User: The target is a type II toxin-antitoxin system VapC family toxin.

Target sequence: MNGNKVVLDSNIIIYLTKKQVEGTFLLNYDEVYVSIVAYMEVLGFHFTDPQEQQGTEEFLRQVEIIHTDFLIADFVIGYRKTRKIKLPDAITLATARRLNADLITVNEQDFRGLDPLVRIVVPPLIDR

Starting antibody Fv, numbered sequentially along each chain: VH: EVQLVESGGSVVQPGRALRLSCAASGILLFLQSMYWVRQAPGKGLEWLGVIGAFRGATYYADSVKGRFTISRDNSKNTLYLQMNSLRIEDTAVYYCAKAYKSRGQPYYIMDVWGQGTTVTVSS VL: QSVLTQPRSVSGSPGQSVTISCTGTSSDVGDGNYVSWYQQHPGKAPKFMIYDDSERESGVPDRFSGSKSGNTASLIISGLQAEDEADYYCSSSEDDDVHVFGGGTQLTVL

The predicted pose of the binder on its target:
Amino acid sequence: MNGNKVVLDSNIIIYLTKKQVEGTFLLNYDEVYVSIVAYMEVLGFHFTDPQEQQGTEEFLRQVEIIHTDFLIADFVIGYRKTRKIKLPDAITLATARRLNADLITVNEQDFRGLDPLVRIVVPPLIDR
Amino acid sequence: EVQLVESGGSVVQPGRALRLSCAASGILLFLQSMYWVRQAPGKGLEWLGVIGAFRGATYYADSVKGRFTISRDNSKNTLYLQMNSLRIEDTAVYYCAKAYKSRGQPYYIMDVWGQGTTVTVSS
Amino acid sequence: QSVLTQPRSVSGSPGQSVTISCTGTSSDVGDGNYVSWYQQHPGKAPKFMIYDDSERESGVPDRFSGSKSGNTASLIISGLQAEDEADYYCSSSEDDDVHVFGGGTQLTVL
Repeated sequence: MNGNKVVLDSNIIIYLTKKQVEGTFLLNYDEVYVSIVAYMEVLGFHFTDPQEQQGTEEFLRQVEIIHTDFLIADFVIGYRKTRKIKLPDAITLATARRLNADLITVNEQDFRGLDPLVRIVVPPLIDR
Repeated sequence: EVQLVESGGSVVQPGRALRLSCAASGILLFLQSMYWVRQAPGKGLEWLGVIGAFRGATYYADSVKGRFTISRDNSKNTLYLQMNSLRIEDTAVYYCAKAYKSRGQPYYIMDVWGQGTTVTVSS
Repeated sequence: QSVLTQPRSVSGSPGQSVTISCTGTSSDVGDGNYVSWYQQHPGKAPKFMIYDDSERESGVPDRFSGSKSGNTASLIISGLQAEDEADYYCSSSEDDDVHVFGGGTQLTVL
């Protein structure tokens, strides 16, 4: 059932590390996933603070990383035929579809309306 | 460095209740599955139950189901075992343990254990 | 719940090898399932040793090894030393729901 599983996009992970969103939205899910491409984007991000780098690495060890397979690839192909969407974003959305999971993102614009079977969740930003 | 410290073990009479605590440092408990395991004097290890990461679904061994409850206080980073209707056979050392799952593997191990806290149920 | 069967005790002399077996079923030890091993010295908490049937935890000496054949997992301790005298438990799980321990094996170093 939707609401038991979530996929995080790369930016939400960076925002969690930088304390720009509250992590309490994670308490609503039994299973938390990250696509392999979002994993690569996050660890390829240049953190200036070494403690942010370390905290991000620790967080990613705690979640399940999903590799792209042909079922995910089929969804990606469909999305890219429908809309101009960057390949990493399409893979992240397809991963959520493949797992019957929500997608949590800081910015829903790239995903809105592309796959009606994937619920897009945008957590509130922390005031600063 | 991950550390787990159990507390709350004592001597109690049958039928009474007792709550054990497991204070964690070096990890955030809500990111982990956590286990309770006990060991009666001179006996082997007995798995009691688990609280999952995130939402925190719980599962229990049949021997304690309905009497024991696992919970977590995320603000205190502390795991609890509430034991009700205690019996003489519940006398044991109680351990909390941290789950670990290698990336891509379908199962968990208990990679970090606390030192244990002793519960004695006697008249 | 499944039952993992271990010998009650094993013994060996320093420098020899011993094997501790853990026998279950196709649903807990057999193909597609994984066994882990724990060491417990008297008065101490268990210590995680072996995962994925054969992979050693960091800091575990090379003389400890694990294997599996059919529905039996084995912990092999070569070059036996006095500090290896302890209780050893195998464990398996059905995913993340239920875990089971073997009954434990007391290793004596003579």

All structures and binding effects here are computed estimates, untested by experiment.

In the first trial, does a variant with heavy-chain leucine in place of both Phe30 and Phe54, valine in place of Leu31 and lysine in place of Arg103 outperform the start?

Advisor: No, it is predicted to underperform. Originally, Phe30 rests on target Leu27, Leu31 on target Phe59, and Phe54 on target Leu26 and Val32, while Arg103 makes little contact. Smaller side chains may cover this hydrophobic patch less well, but the variant has no reliable pose.

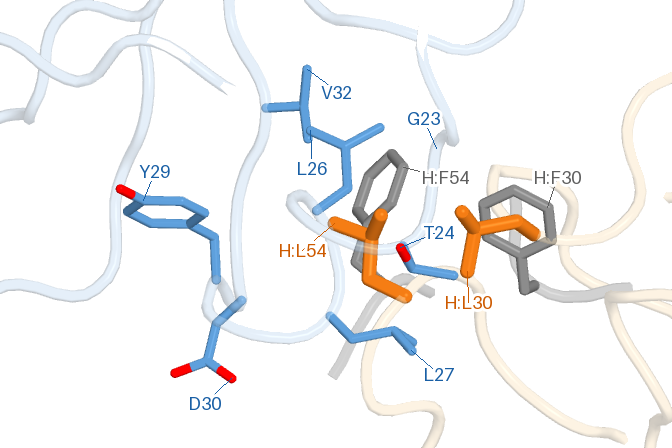
Leucine in place of heavy-chain Phe30 and Phe54 near target Leu26, Leu27 and Val32, with old side chains gray, new ones orange and target residues blue. Only one of the repeated predictions is pictured each time, with dashes for its possible hydrogen bonds; the discussion ignores those that don't recur across predictions.

User: How would binding shift with heavy-chain glutamine in place of Leu31 and tyrosine in place of Arg55?

Advisor: It is predicted to weaken greatly. Arg55 forms a salt bridge with target Asp30 and hydrogen-bonds to the target backbone at Gly3, Asn28 and Tyr29. The new contacts are uncertain, but tyrosine lacks the charge, and polar glutamine may suit target Phe59 poorly.

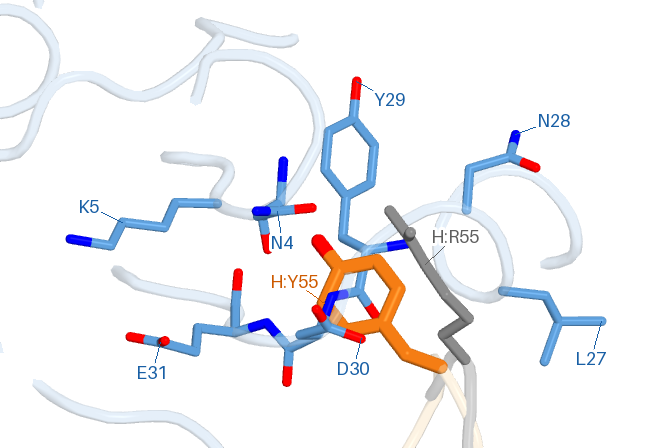
Tyrosine in place of heavy-chain Arg55, overlaid on the earlier pose near target Tyr29 and Asp30.

User: Should we expect improvement from heavy-chain methionine in place of Phe30, phenylalanine in place of Leu31, tyrosine in place of Phe54 and asparagine in place of Arg55?

Advisor: No, expect a steep decline. Three hydrophobic contacts are reshaped, and neutral asparagine cannot keep the salt bridge to target Asp30. Either could matter, and no dependable pose emerges.

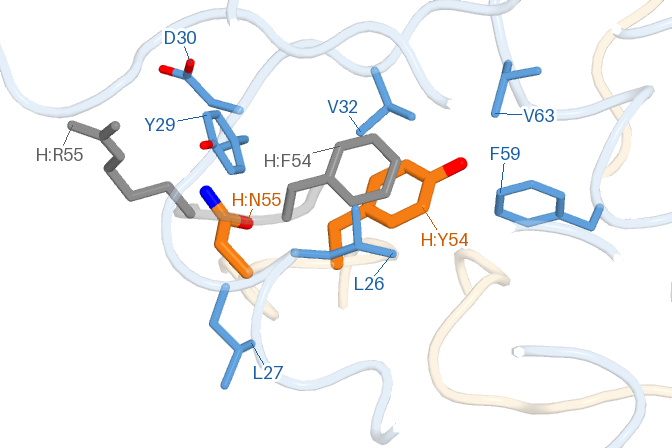
Heavy-chain tyrosine in place of Phe54 and asparagine in place of Arg55, near target Leu26 and Asp30.

User: Would heavy-chain arginine in place of Gly52, threonine in place of Ala57 and arginine in place of Lys101 compromise the hold?

Advisor: Unlikely; the predicted hold tightens greatly, making this the current lead. Previously without steady contacts, position 52 now grazes target Asp30 and Glu31, and position 57 hydrogen-bonds to that aspartate. Arg101 keeps lysine's salt bridge to target Glu64, adding packing on target Val63 and Glu64 and a backbone bond with target Arg61. Richer contact with both acidic patches may explain the gain.

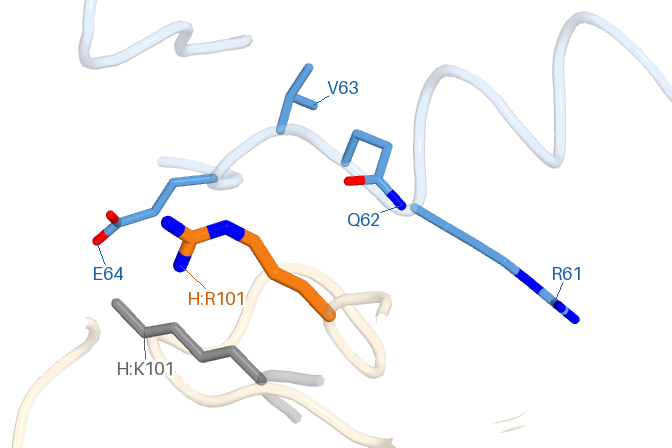
Arginine in place of heavy-chain Lys101, beside target Arg61 through Glu64.

User: Would heavy-chain asparagine in place of Arg52, alanine in place of Phe54, isoleucine in place of Ala99 and leucine in place of Gly104 hurt binding?

Advisor: Yes, it is predicted to hurt badly. The variant cannot be placed reliably. Alanine probably sacrifices Phe54's hydrophobic packing, while added bulk may crowd position 99 against target Gln62 and position 104 against the target's Glu64–Ile65 strand.

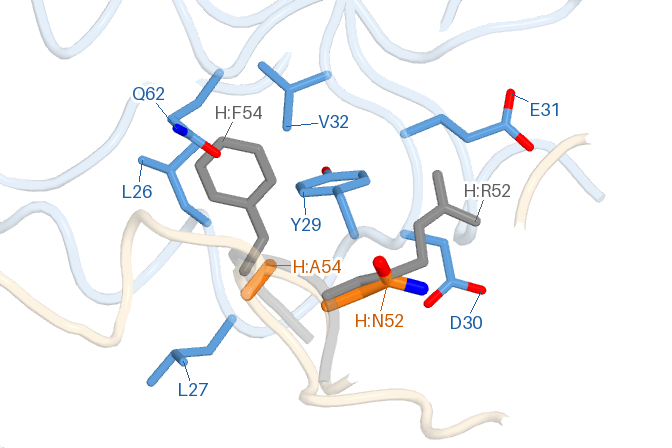
Heavy-chain alanine in place of Phe54 and asparagine in place of Arg52, overlaid on the earlier pose near target Leu26 and Asp30.

User: Does a variant with heavy-chain arginine in place of Leu31, glycine in place of Ala53, proline in place of Arg55 and lysine in place of Arg101 outperform the current lead?

Advisor: No, it is predicted to fall far short. Its pose is uncertain, but proline could disrupt position 55's backbone pairing with target Tyr29, and lysine may surrender Arg101's packing on target Val63 and Glu64.

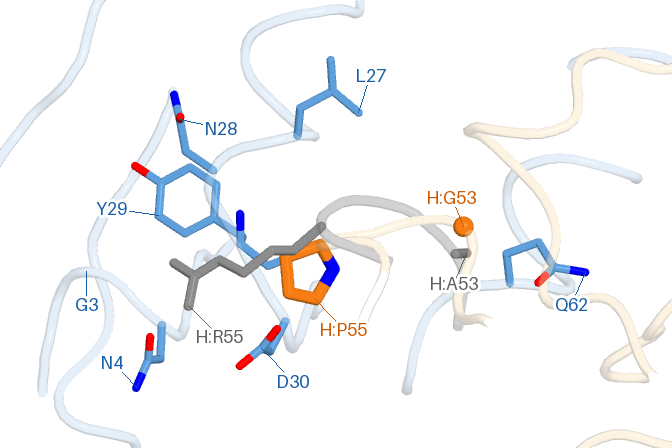
Heavy-chain proline in place of Arg55 and glycine in place of Ala53, overlaid on the earlier pose near target Tyr29 and Gln62.

User: How would binding shift with threonine in place of heavy-chain Ser33 and arginine in place of light-chain Val98?

Advisor: It is predicted to strengthen, and both changes carry forward. Thr33 keeps serine's backbone hydrogen bond to target Gln62 and adds another bond to it. Heavy-chain Gly104 gains backbone pairing with target Ile65, though heavy-chain Asp111 approaches the like-charged target Glu58. Light-chain position 98 has no steady contact before or after, so its contribution is unclear.

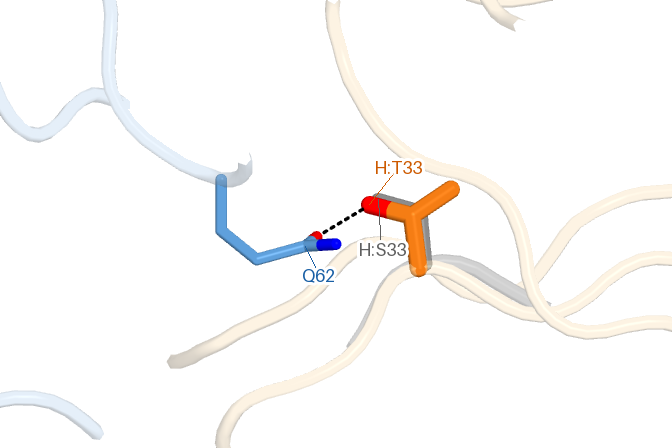
Threonine in place of heavy-chain Ser33, beside target Gln62.

User: Should we expect improvement from heavy-chain aspartate in place of Lys98 and leucine in place of Gly104?

Advisor: No, expect a large decline. Lys98 forms a salt bridge with target Glu58, which aspartate could repel, and leucine may disturb glycine's pairing with target Ile65. There is no trustworthy pose to confirm either.

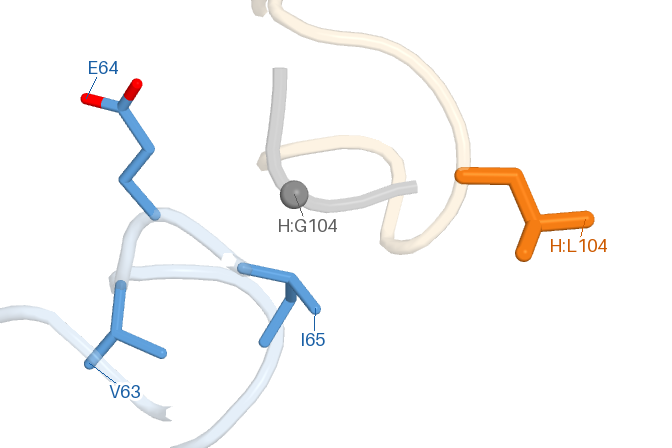
Leucine in place of heavy-chain Gly104, overlaid on the earlier pose near target Val63 through Ile65.

User: Would heavy-chain alanine in place of Thr33, leucine in place of Ala99, serine in place of Tyr100 and tryptophan in place of Gly104 compromise the hold?

Advisor: Yes, severely, according to the prediction. Positions 33 and 99 keep their backbone bonds to target Gln62, but threonine's extra bond disappears. Serine only brushes target Arg61, where tyrosine packed, and tryptophan loses the pairing with target Ile65.

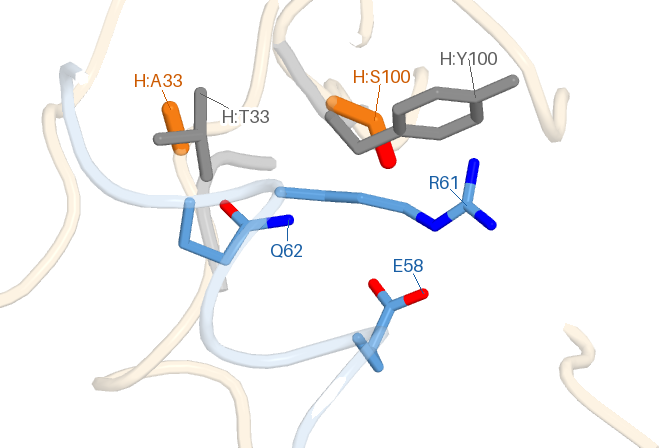
Heavy-chain serine in place of Tyr100 and alanine in place of Thr33, near target Arg61 and Gln62.

User: Would heavy-chain histidine in place of Arg52 and leucine in place of Ala99 hurt binding?

Advisor: Yes, it is predicted to hurt considerably. Neither new residue makes steady contact. Despite added packing elsewhere, target Gln62 loses hydrogen bonds from heavy-chain Gln32, Thr33 and position 99, suggesting that packing cannot replace this network.

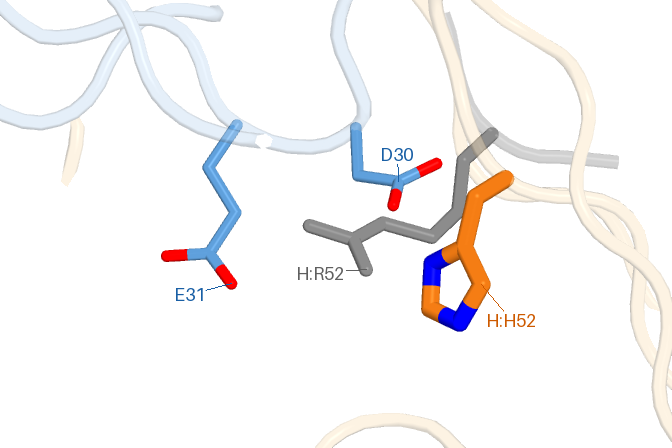
Histidine in place of heavy-chain Arg52, near target Asp30 and Glu31.

User: Does a variant with heavy-chain lysine in place of Arg55 and asparagine in place of Ala99 outperform the current lead?

Advisor: No, its predicted binding is far worse. Lysine stays against target Tyr29 and Asp30 but loses the salt bridge and several hydrogen bonds. Target Gln62 also loses its bonds to heavy-chain positions 33 and 99, so either change could be responsible.

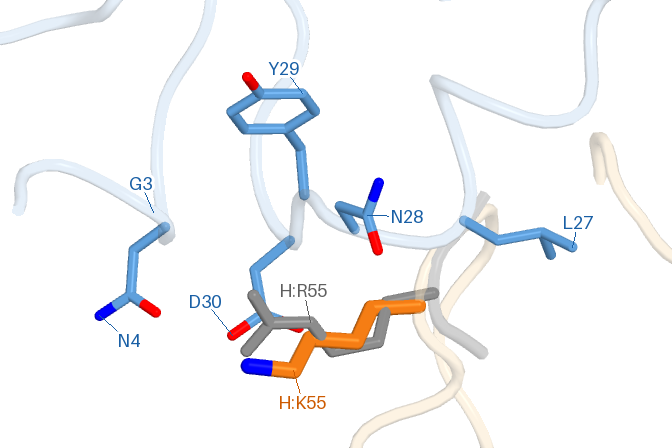
Lysine in place of heavy-chain Arg55, near target Asn4, Tyr29 and Asp30.

User: How would binding shift with heavy-chain leucine in place of both Arg52 and Phe54, and aspartate in place of Gly104?

Advisor: It is expected to weaken sharply. No convincing pose emerges. Leucine may underfill Phe54's site around target Leu26, Val32 and Phe59, while the other changes remove positive charge near target Asp30 and add negative charge near target Glu64.

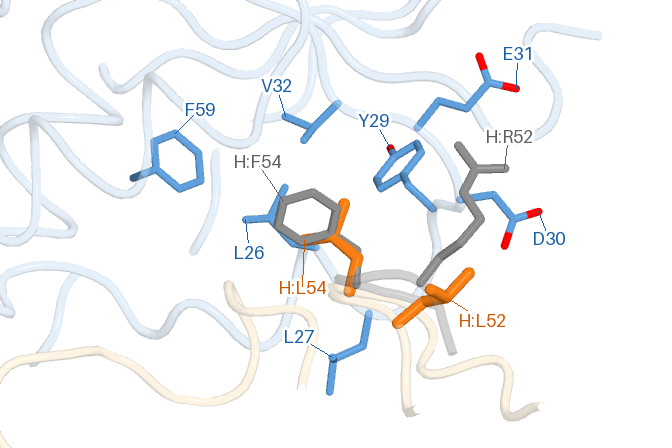
Leucine in place of heavy-chain Arg52 and Phe54, near target Asp30, Val32 and Phe59.

User: Should we expect improvement from heavy-chain histidine in place of Arg52, proline in place of Phe54, leucine in place of Tyr100 and glutamate in place of Arg101?

Advisor: No, expect a major decline. The new contacts are unresolved, but two aromatic rings that packed against the target are gone, and glutamate may repel target Glu64, where Arg101 rested.

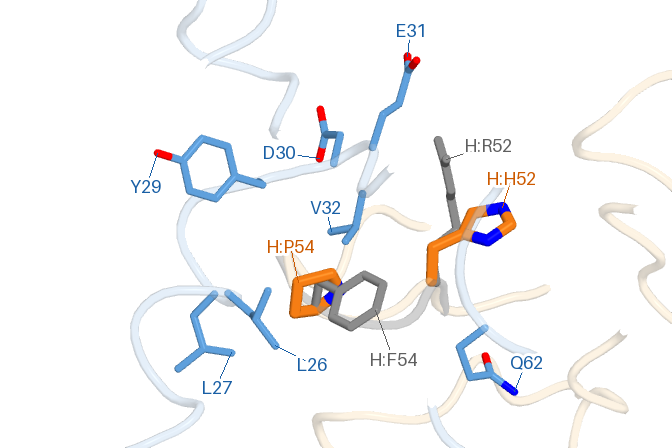
Heavy-chain proline in place of Phe54 and histidine in place of Arg52, overlaid on the earlier pose near target Leu26 and Asp30.

User: Would heavy-chain glutamate in place of Leu28, lysine in place of Arg55, glycine in place of Ala99 and phenylalanine in place of Tyr100 compromise the hold?

Advisor: Unlikely; the modeled hold tightens, and this becomes the current lead. Where leucine had no steady contact, Glu28 forms a salt bridge with target Lys19. Gly99 preserves the backbone bond to target Gln62, and Phe100 the packing on target Arg61. Heavy-chain Asp111 also leaves the vicinity of target Glu58. The gains apparently outweigh losses that include position 55's salt bridge and heavy-chain Thr33's extra bond.

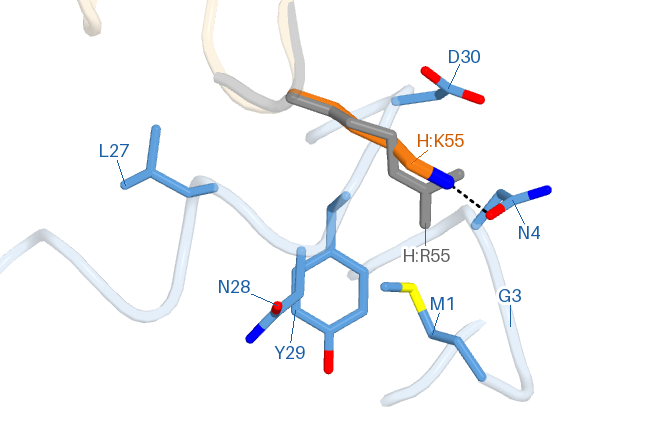
Lysine in place of heavy-chain Arg55, beside target Asn4, Tyr29 and Asp30.

User: Would heavy-chain leucine in place of Phe30, glutamine in place of Phe100 and isoleucine in place of Gly104 hurt binding?

Advisor: Yes, it is predicted to hurt greatly. Leu30 still lies against target Gly23 and Leu27, and Gln100 against target Arg61. However, Ile104 loses the pairing with target Ile65, and heavy-chain Tyr108 loses its bond and packing with target Gln62. This points toward position 104 without isolating it.

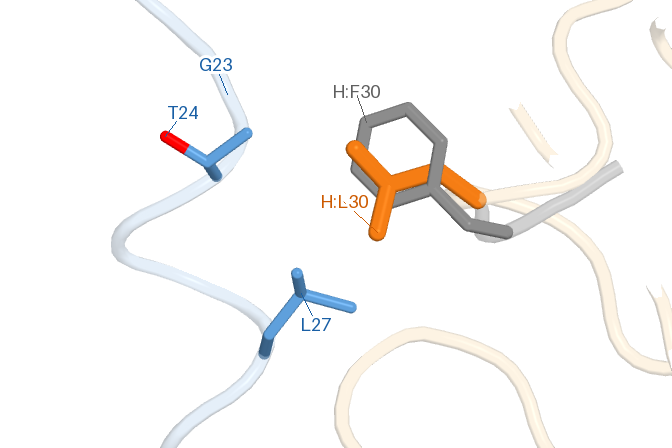
Leucine in place of heavy-chain Phe30, near target Gly23 and Leu27.

User: Which design is best overall?

Advisor: The design from trial fourteen, predicted to bind far better than the start, with a confidently modeled interface. It carries heavy-chain Glu28, Thr33, Arg52, Lys55, Thr57, Gly99, Phe100 and Arg101, plus light-chain Arg98.

Its sequence: VH: EVQLVESGGSVVQPGRALRLSCAASGIELFLQTMYWVRQAPGKGLEWLGVIRAFKGTTYYADSVKGRFTISRDNSKNTLYLQMNSLRIEDTAVYYCAKGFRSRGQPYYIMDVWGQGTTVTVSS VL: QSVLTQPRSVSGSPGQSVTISCTGTSSDVGDGNYVSWYQQHPGKAPKFMIYDDSERESGVPDRFSGSKSGNTASLIISGLQAEDEADYYCSSSEDDDRHVFGGGTQLTVL

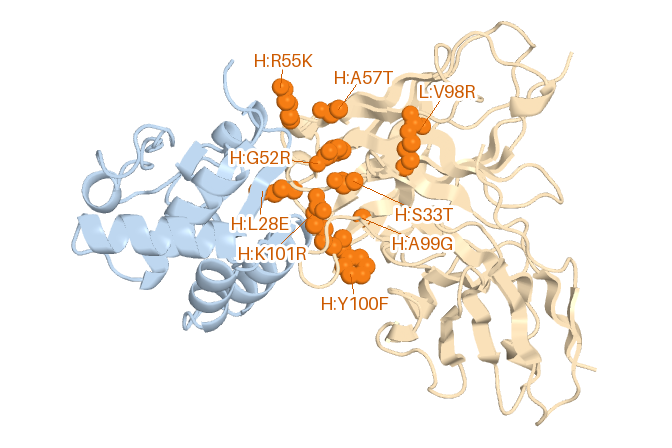
The final complex, with the target pale blue, the binder pale orange and side chains that differ from the start as orange spheres.

User: What does this target want from a binder?

Advisor: The predictions favor an interface carried by the heavy chain. Hydrophobic Phe30, Leu31 and Phe54 cover the target's Leu26, Leu27, Val32 and Phe59, and an aromatic ring at position 100 meets target Arg61. Heavy-chain Gln32, Thr33, Gly99 and Tyr108 hydrogen-bond to target Gln62.

They also favor complementary charges: heavy-chain Glu28, Lys98 and Arg101 opposite target Lys19, Glu58 and Glu64, respectively, with basic residues at 52 and 55 and threonine at 57 around target Asp30.

They argue against reversing those charges, shrinking heavy-chain Phe54, exceeding alanine's size at 99 or replacing Gly104. Because every trial combines changes, each individual preference remains an inference.